A phenylalanine lies on one strand of this Ig-like domain-containing protein from Salmoninae, its aromatic ring part of a site that also includes polar and charged side chains. The binder is an antibody Fv, with a heavy chain (HC) and a light chain (LC).

Target sequence: MAESRVHNQFKLTSKNYVEADVGEEVTLPCHLSPDTSAVATTIRWFKGTECIYLYKNGQVTERSGYKGRVSLITQELERGNVSLRLRDFRWSDTGFYICQVIHGEQKEEAAVGLRDREGKCSRTPVMFLNT

Starting Fv: VH: EVTLKESGPALVKPTQTLTLTCTFSGFSLSADLMGVGWIRQPPGKALEWLANILNTGVKEYNPSLKNRLTISKDTSKNQVVLTMTNMDPVDTATYYCARLDDDRFDVWGQGTMVTVSS VL: DIQMTQSPSSLSASVGDRVTITCLASEDVDNELAWYQQKPGKAPKLLIYAASNLQSGVPSRFSGSGSGTDYTLTISSLQPEDFATYYCQQVDSNPLTFGGGTKVEIK

In silico complex, binder last:
Amino acid sequence: MAESRVHNQFKLTSKNYVEADVGEEVTLPCHLSPDTSAVATTIRWFKGTECIYLYKNGQVTERSGYKGRVSLITQELERGNVSLRLRDFRWSDTGFYICQVIHGEQKEEAAVGLRDREGKCSRTPVMFLNT
Amino acid sequence: EVTLKESGPALVKPTQTLTLTCTFSGFSLSADLMGVGWIRQPPGKALEWLANILNTGVKEYNPSLKNRLTISKDTSKNQVVLTMTNMDPVDTATYYCARLDDDRFDVWGQGTMVTVSS
Amino acid sequence: DIQMTQSPSSLSASVGDRVTITCLASEDVDNELAWYQQKPGKAPKLLIYAASNLQSGVPSRFSGSGSGTDYTLTISSLQPEDFATYYCQQVDSNPLTFGGGTKVEIK
């Protein structure tokens, strides 16, 4: 009975794009809406299809390529802020990241595009060059 | 040259399911920050975003239509497919697919007009 | 949802005129805003992305400006081929939303 309401307890809100300068820290935004504690949830962050950060049962697992560079804001989990901090931004970090939050049978996802601030101005479509 | 082309029925009856296929060429949906989106435009009215599918496989839907829409891709055929259930006359519109390149729809298909009537 | 309000809804202008179209977002869209041109019976064509960046192949008489909630498309010297309907679109947050359009007609 109480468990049947888990499916509609929250949504994720985010921004579609964030920018960073090389070498700086960037925050990939993701928030539960309404503001609901995420402490008891499972939180995964992906770059593409690769899981780069896992929080579950208070424990954290980081993918080797991101070790020491990614973290949640732990004190903010109680307010539903599951944003990922990414330190030392590199060109190779560019791409879509996925915020995934699971509680019971409810699973919500949001995507955030991360790019270099200077790369936003003008560019040649890369697909023509690779195809 | 990047191109996209919509295909599907021109006429659909109320309550039926619409299936539209976007066939594209000149780019790969595997590149970073790449996606394909669907946008519709009722006659004489503004554009309305329906759905995106990103290179990651992530699907994004307009929440006003989320329970009616399904988007998928078939990378071996360079196709993106949109299905929309329970069609109604108010869904009469031109349906476009477009390449989402980072923060913009930079190349659009010609559009396909779908009329929903008895 | 972020609502995009365009003004004017239509305008009449002569070849050579400077034309300004505004787009007001209900929330800050952090320059994640695009402008499209659409001619009757045709698909939209991208003109401006990220508020101020000119898309490749678009004439330099088109420019975009603004920040926060207030954005402007300017055509510095209107040409015969510029008579069309113009749409803004925010891409900062889902759902992606378009403005209602501005029809530019021959005076």

Nothing here is measured in a lab: the structures are predicted, and each effect is judged from the computed interface. Numbering is sequential along each chain, not by an antibody scheme. Binder residues are marked HC or LC, and the baseline is the best design so far.

At the start, CDR-H1 and CDR-H2 cover the area around target Phe96, while CDR-H3 and the light chain meet target Lys15, Asn16, Tyr17 and Arg115.

## LC Asn53Arg

What does a positive charge do in CDR-L2?

Result: The swap is predicted to be harmless but no help, so the baseline stays. LC Asn53 only grazes target Lys120 and Cys121. The arginine rests against that lysine, but the closeness of like charges may cancel the benefit.

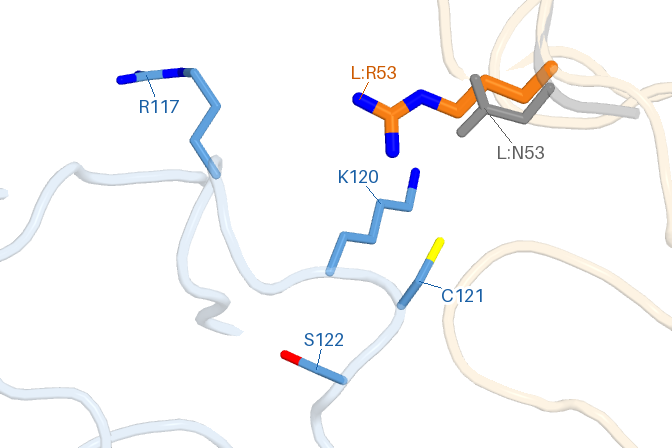
LC Asn53Arg near target Lys120 and Cys121, with the old side chain gray, the new one orange and target residues blue. Each close-up shows one of several predicted models, with close polar atoms joined by dashes; the text goes by what most predictions agree on, which may be fewer bonds.

## HC Thr56Val

What happens when a CDR-H2 hydroxyl becomes a methyl?

Result: The variant ranks higher and becomes the baseline. Valine keeps threonine's contacts with target Gly48 and Ile98 and adds target Phe96, while HC Val58 picks up target Ala111. A similar shape without the polar group probably suits this greasy patch better.

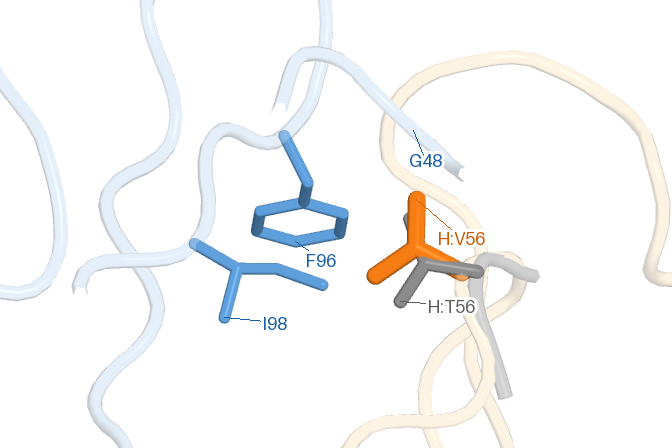
HC Thr56Val with target Gly48, Phe96 and Ile98.

## HC Leu54Phe

How does an aromatic ring fare nearby in CDR-H2?

Result: It is predicted to be very damaging, and leucine stays. HC Leu54 lies against target Phe96, whereas the ring finds no stable contact. The pose shifts, HC Leu33 loses target Gly95 and Gly113, and HC Val58 loses target Ala111. The ring seems too bulky for the space.

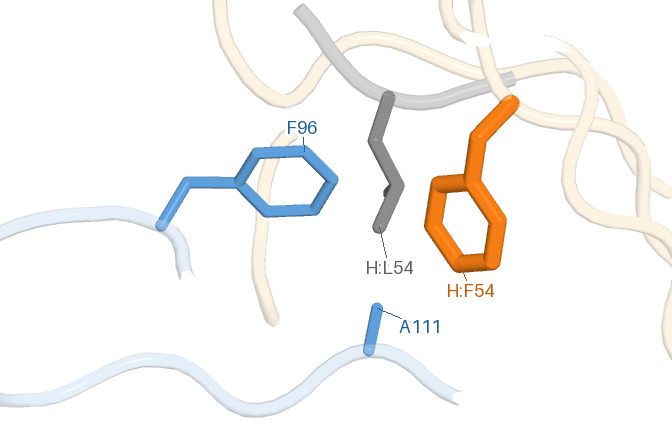
HC Leu54Phe with target Phe96 and Ala111.

## LC Asp30Ser

Does the charge at this CDR-L1 position matter?

Result: The ranking hardly moves, and aspartate stays. A hydrogen bond to target Lys15 replaces the salt bridge, apparently an adequate substitute.

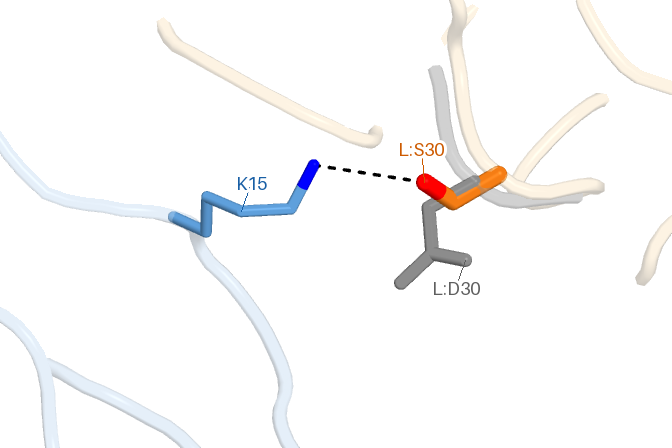
LC Asp30Ser with target Lys15.

## LC Ser93Asp/Asn94Leu

What do a new acid and a new hydrophobic residue do together in CDR-L3?

Result: The pair ranks far lower and is dropped. In the baseline, LC Ser93 brushes target Ser14 and Asn16, and LC Asn94 hydrogen-bonds to the latter. The variant cannot be placed reliably on the target, so contacts cannot say which swap is responsible.

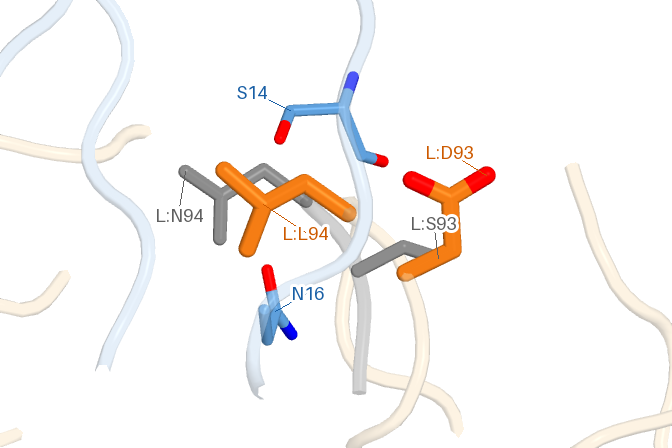
LC Ser93Asp/Asn94Leu with target Ser14 and Asn16.

## HC Asp102Glu

What does a longer acid change in CDR-H3?

Result: The swap is predicted to be neutral and is not kept. Glutamate retains the backbone hydrogen bond to target Tyr17 and the packing and salt bridge with target Arg115. It also pairs with target Arg123, a gain perhaps offset by the cost of ordering a more flexible side chain.

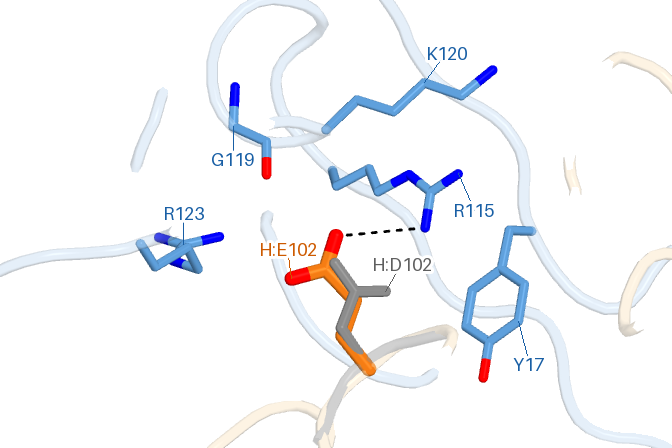
HC Asp102Glu with target Tyr17, Arg115 and Arg123.

## LC Leu96Gln

How does a polar amide compare with this CDR-L3 leucine?

Result: The two rank about level, leaving the baseline unchanged. Either side chain only skims target Asn16, and a new contact between LC Asp30 and target Lys15 makes no evident difference.

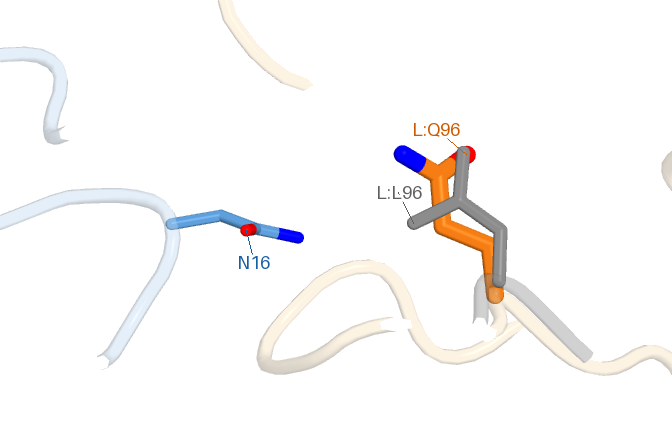
LC Leu96Gln with target Asn16.

## HC Val58Phe/Asp102Asn

What comes of adding a ring to CDR-H2 while removing a charge from CDR-H3?

Result: The pair is predicted to strengthen binding greatly and is carried forward. HC Val58 touches target Ile98 and Ala111, and phenylalanine extends that footprint along the strand to target Glu109 and Ala110. HC Asn102 keeps the backbone bond to target Tyr17 and still lies against target Arg115, with a hydrogen bond replacing the salt bridge.

Elsewhere, HC Asp32 gains a hydrogen bond to target Thr94, and HC Val56 loses target Ile98. The broader packing is a plausible cause, but this variant alone cannot separate the swaps.

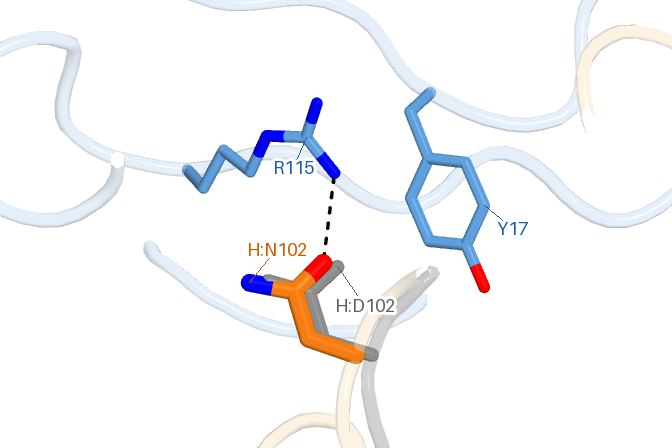
HC Asp102Asn with target Tyr17 and Arg115.

## HC Asn102Asp

What if the CDR-H3 charge returns while the new ring stays?

Result: The variant ranks about the same, so the baseline keeps asparagine. The salt bridge to target Arg115 comes back with no clear benefit. Since either residue serves here, the previous gain can be traced to HC Phe58.

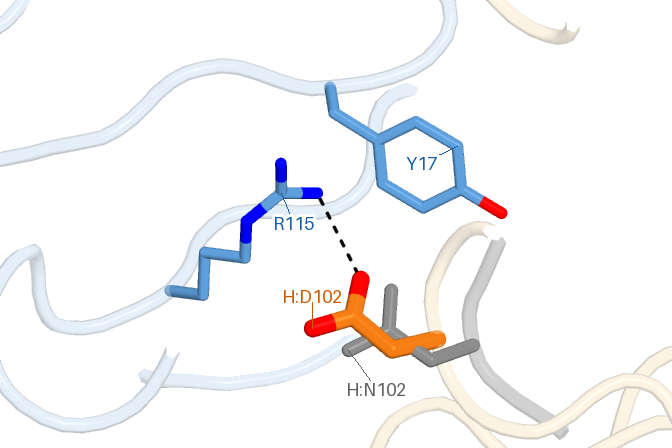
HC Asn102Asp with target Tyr17 and Arg115.

## LC Asn94Gln

Does the length of this CDR-L3 amide matter?

Result: Glutamine is predicted to be tolerated, without a gain, and is not adopted. It hydrogen-bonds to target Asn16 as asparagine does, suggesting some leeway in reach.

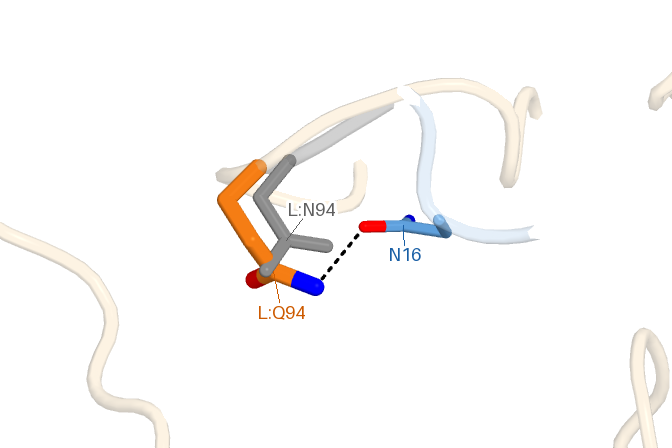
LC Asn94Gln with target Asn16.

## LC Asn94Leu

And how does leucine fare here on its own?

Result: It is predicted to weaken binding, so asparagine stays. Leucine touches target Asn16 but its side chain cannot hydrogen-bond, and new packing between LC Ala50 and target Lys120 does not compensate. Together with the glutamine variant, this suggests that the hydrogen bond matters.

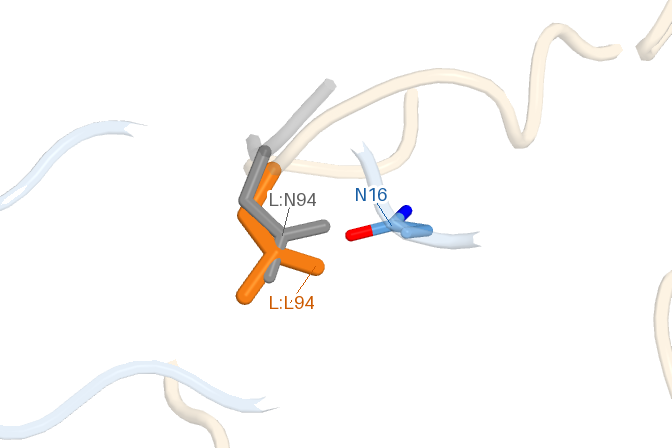
LC Asn94Leu with target Asn16.

## LC Leu96Gln on the current baseline

Does this CDR-L3 swap behave differently now that the heavy chain has changed?

Result: Again it is predicted to be harmless without helping, and leucine stays. Both residues make only glancing contact with target Asn16, which probably explains the indifference.

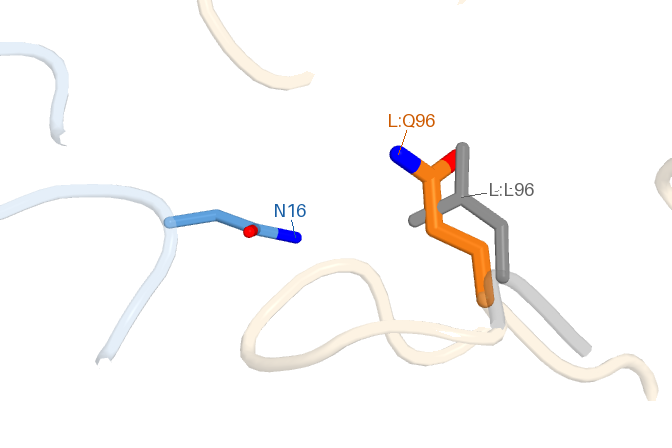
LC Leu96Gln beside target Asn16.

## HC Val56Trp/Asn102Gln

What do larger side chains do in both CDR-H2 and CDR-H3?

Result: The combination is predicted to be very harmful and is discarded. Tryptophan adds target Thr49 and Ile98 to valine's contacts. Glutamine keeps the backbone bond to target Tyr17 but lets go of target Arg115, and HC Asp32 loses its bond to target Thr94. Crowding, lost polar contacts or both could be responsible, so neither swap can be singled out.

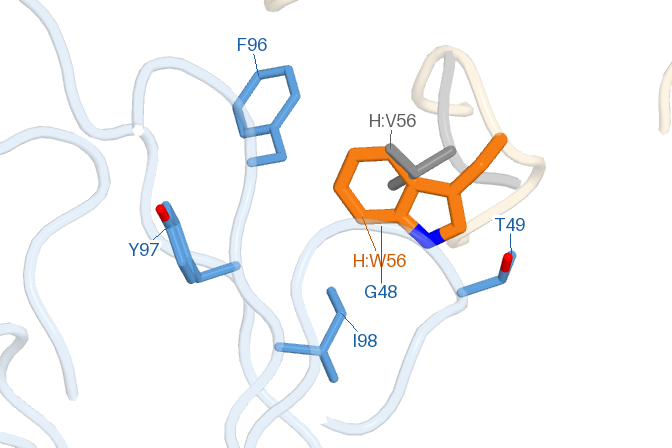
HC Val56Trp with target Gly48, Thr49, Phe96 and Ile98.

## HC Leu33Gly

What happens without this CDR-H1 side chain?

Result: The variant ranks far lower, and leucine is retained. HC Leu33 covers target Gly95, Phe96 and Gly113, while glycine scarcely reaches the ring. Hydrogen bonds from HC Asp32 to target Thr94 and from HC Asn102 to target Arg115 also disappear. Leucine probably fills the hollow over the target's glycines, and its removal may also loosen the loop.

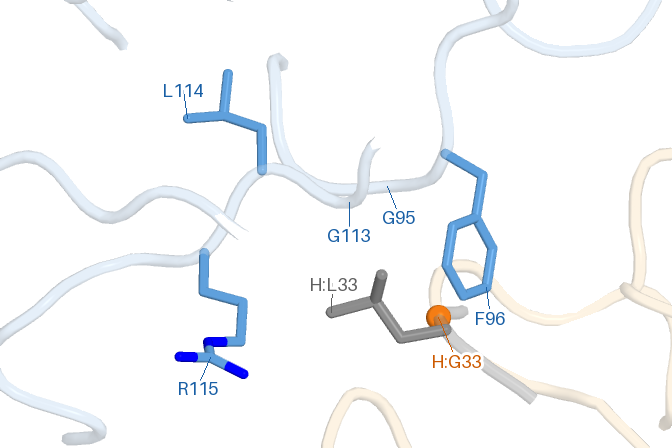
HC Leu33Gly with target Gly95, Phe96 and Gly113.

## HC Asp103Pro

How does proline compare with an acid in CDR-H3?

Result: Proline is predicted to be advantageous and joins the baseline. It stays against target Tyr17 but gives up the salt bridge to target Arg115.

Its neighbor HC Asn102 trades hydrogen bonds with target Tyr17 and Arg115 for one to the backbone of target Asn16. Both HC Asn102 and HC Asn55 now touch target Phe96, while HC Asp32 loses its bond to target Thr94. Proline restricts the backbone and may favor a loop shape that fits better overall.

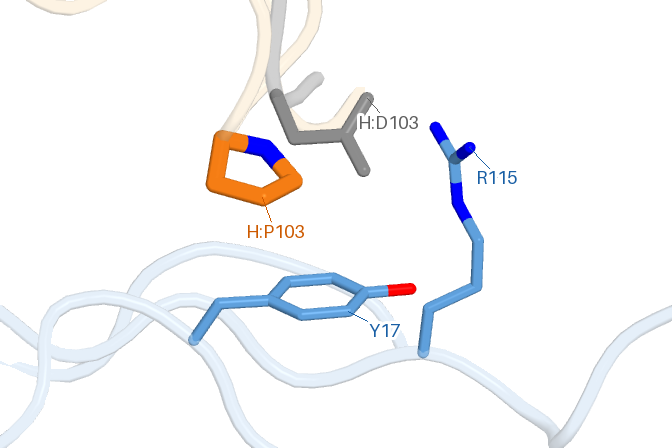
HC Asp103Pro with target Tyr17 and Arg115.

## HC Leu54Ile

Does it matter where this CDR-H2 side chain branches?

Result: The swap is predicted to weaken binding sharply and is not kept. Isoleucine still touches target Phe96, but HC Val56 loses that ring and HC Asn102 loses its bond to the backbone of target Asn16. Branching closer to the main chain may nudge the surrounding loops out of place.

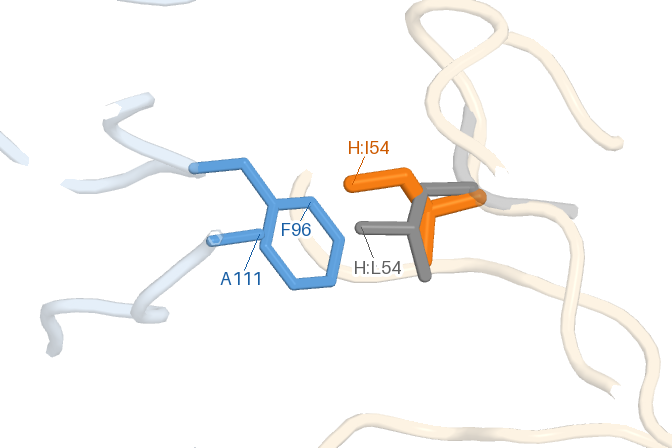
HC Leu54Ile with target Phe96 and Ala111.

## HC Val56Leu

What does one more carbon do at this CDR-H2 position?

Result: Leucine ranks far lower, so valine stays. Valine contacts target Gly48 and Phe96, whereas leucine keeps only the glycine. The longer side chain apparently cannot settle against the ring.

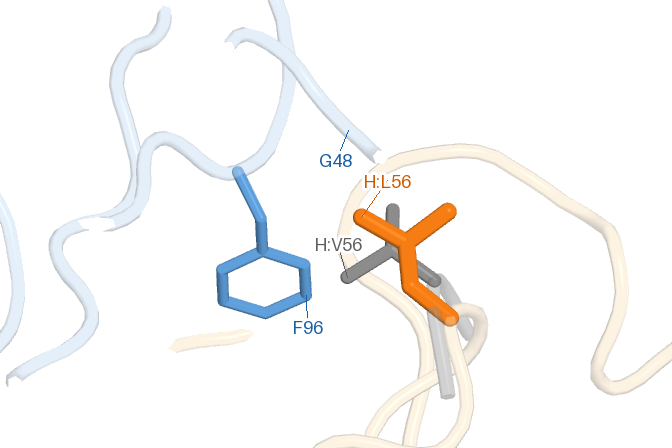
HC Val56Leu with target Gly48 and Phe96.

## The best design and what the target wants

The best design carries HC Thr56Val/Val58Phe/Asp102Asn/Asp103Pro with an unchanged light chain. It ranks far higher than the start, and its interface is predicted with confidence.

Final Fv: VH: EVTLKESGPALVKPTQTLTLTCTFSGFSLSADLMGVGWIRQPPGKALEWLANILNVGFKEYNPSLKNRLTISKDTSKNQVVLTMTNMDPVDTATYYCARLDNPRFDVWGQGTMVTVSS VL: DIQMTQSPSSLSASVGDRVTITCLASEDVDNELAWYQQKPGKAPKLLIYAASNLQSGVPSRFSGSGSGTDYTLTISSLQPEDFATYYCQQVDSNPLTFGGGTKVEIK

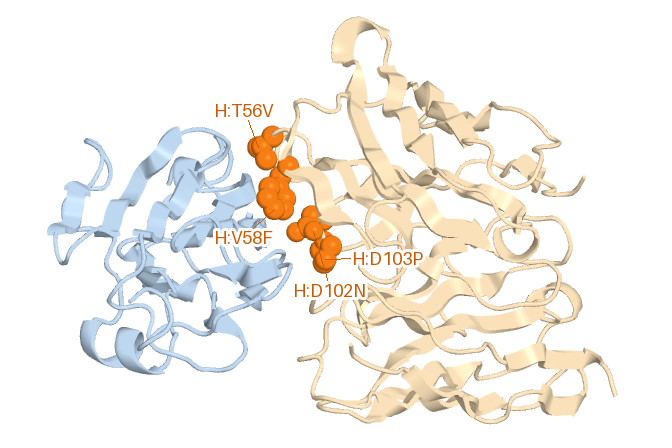
The whole final complex, with the target pale blue, the binder pale orange and side chains that differ from the start as orange spheres.

The predictions favor a closely fitted hydrophobic surface around target Phe96: leucines at HC 33 and HC 54, and a compact valine at HC 56. The place for an aromatic ring is HC 58, where phenylalanine spans target Ile98 and the strand from target Glu109 to Ala111.

On the polar side, they favor an amide at LC 94 that can hydrogen-bond to target Asn16, which the backbones of LC Val91 and LC Asp92 also hold. In CDR-H3 they favor proline at HC 103, against target Tyr17. Individual salt bridges look negotiable at LC 30, HC 102 and HC 103, although the final design still pairs acids with target Lys15 and Arg115.

The swaps to avoid are glycine at HC 33, phenylalanine or isoleucine at HC 54, and leucine at HC 56 or LC 94. Tryptophan at HC 56 is suspect, but is seen only in a pair. Around target Phe96, hydrophobicity alone is not enough, and the predictions favor side chains of the matching size and branching.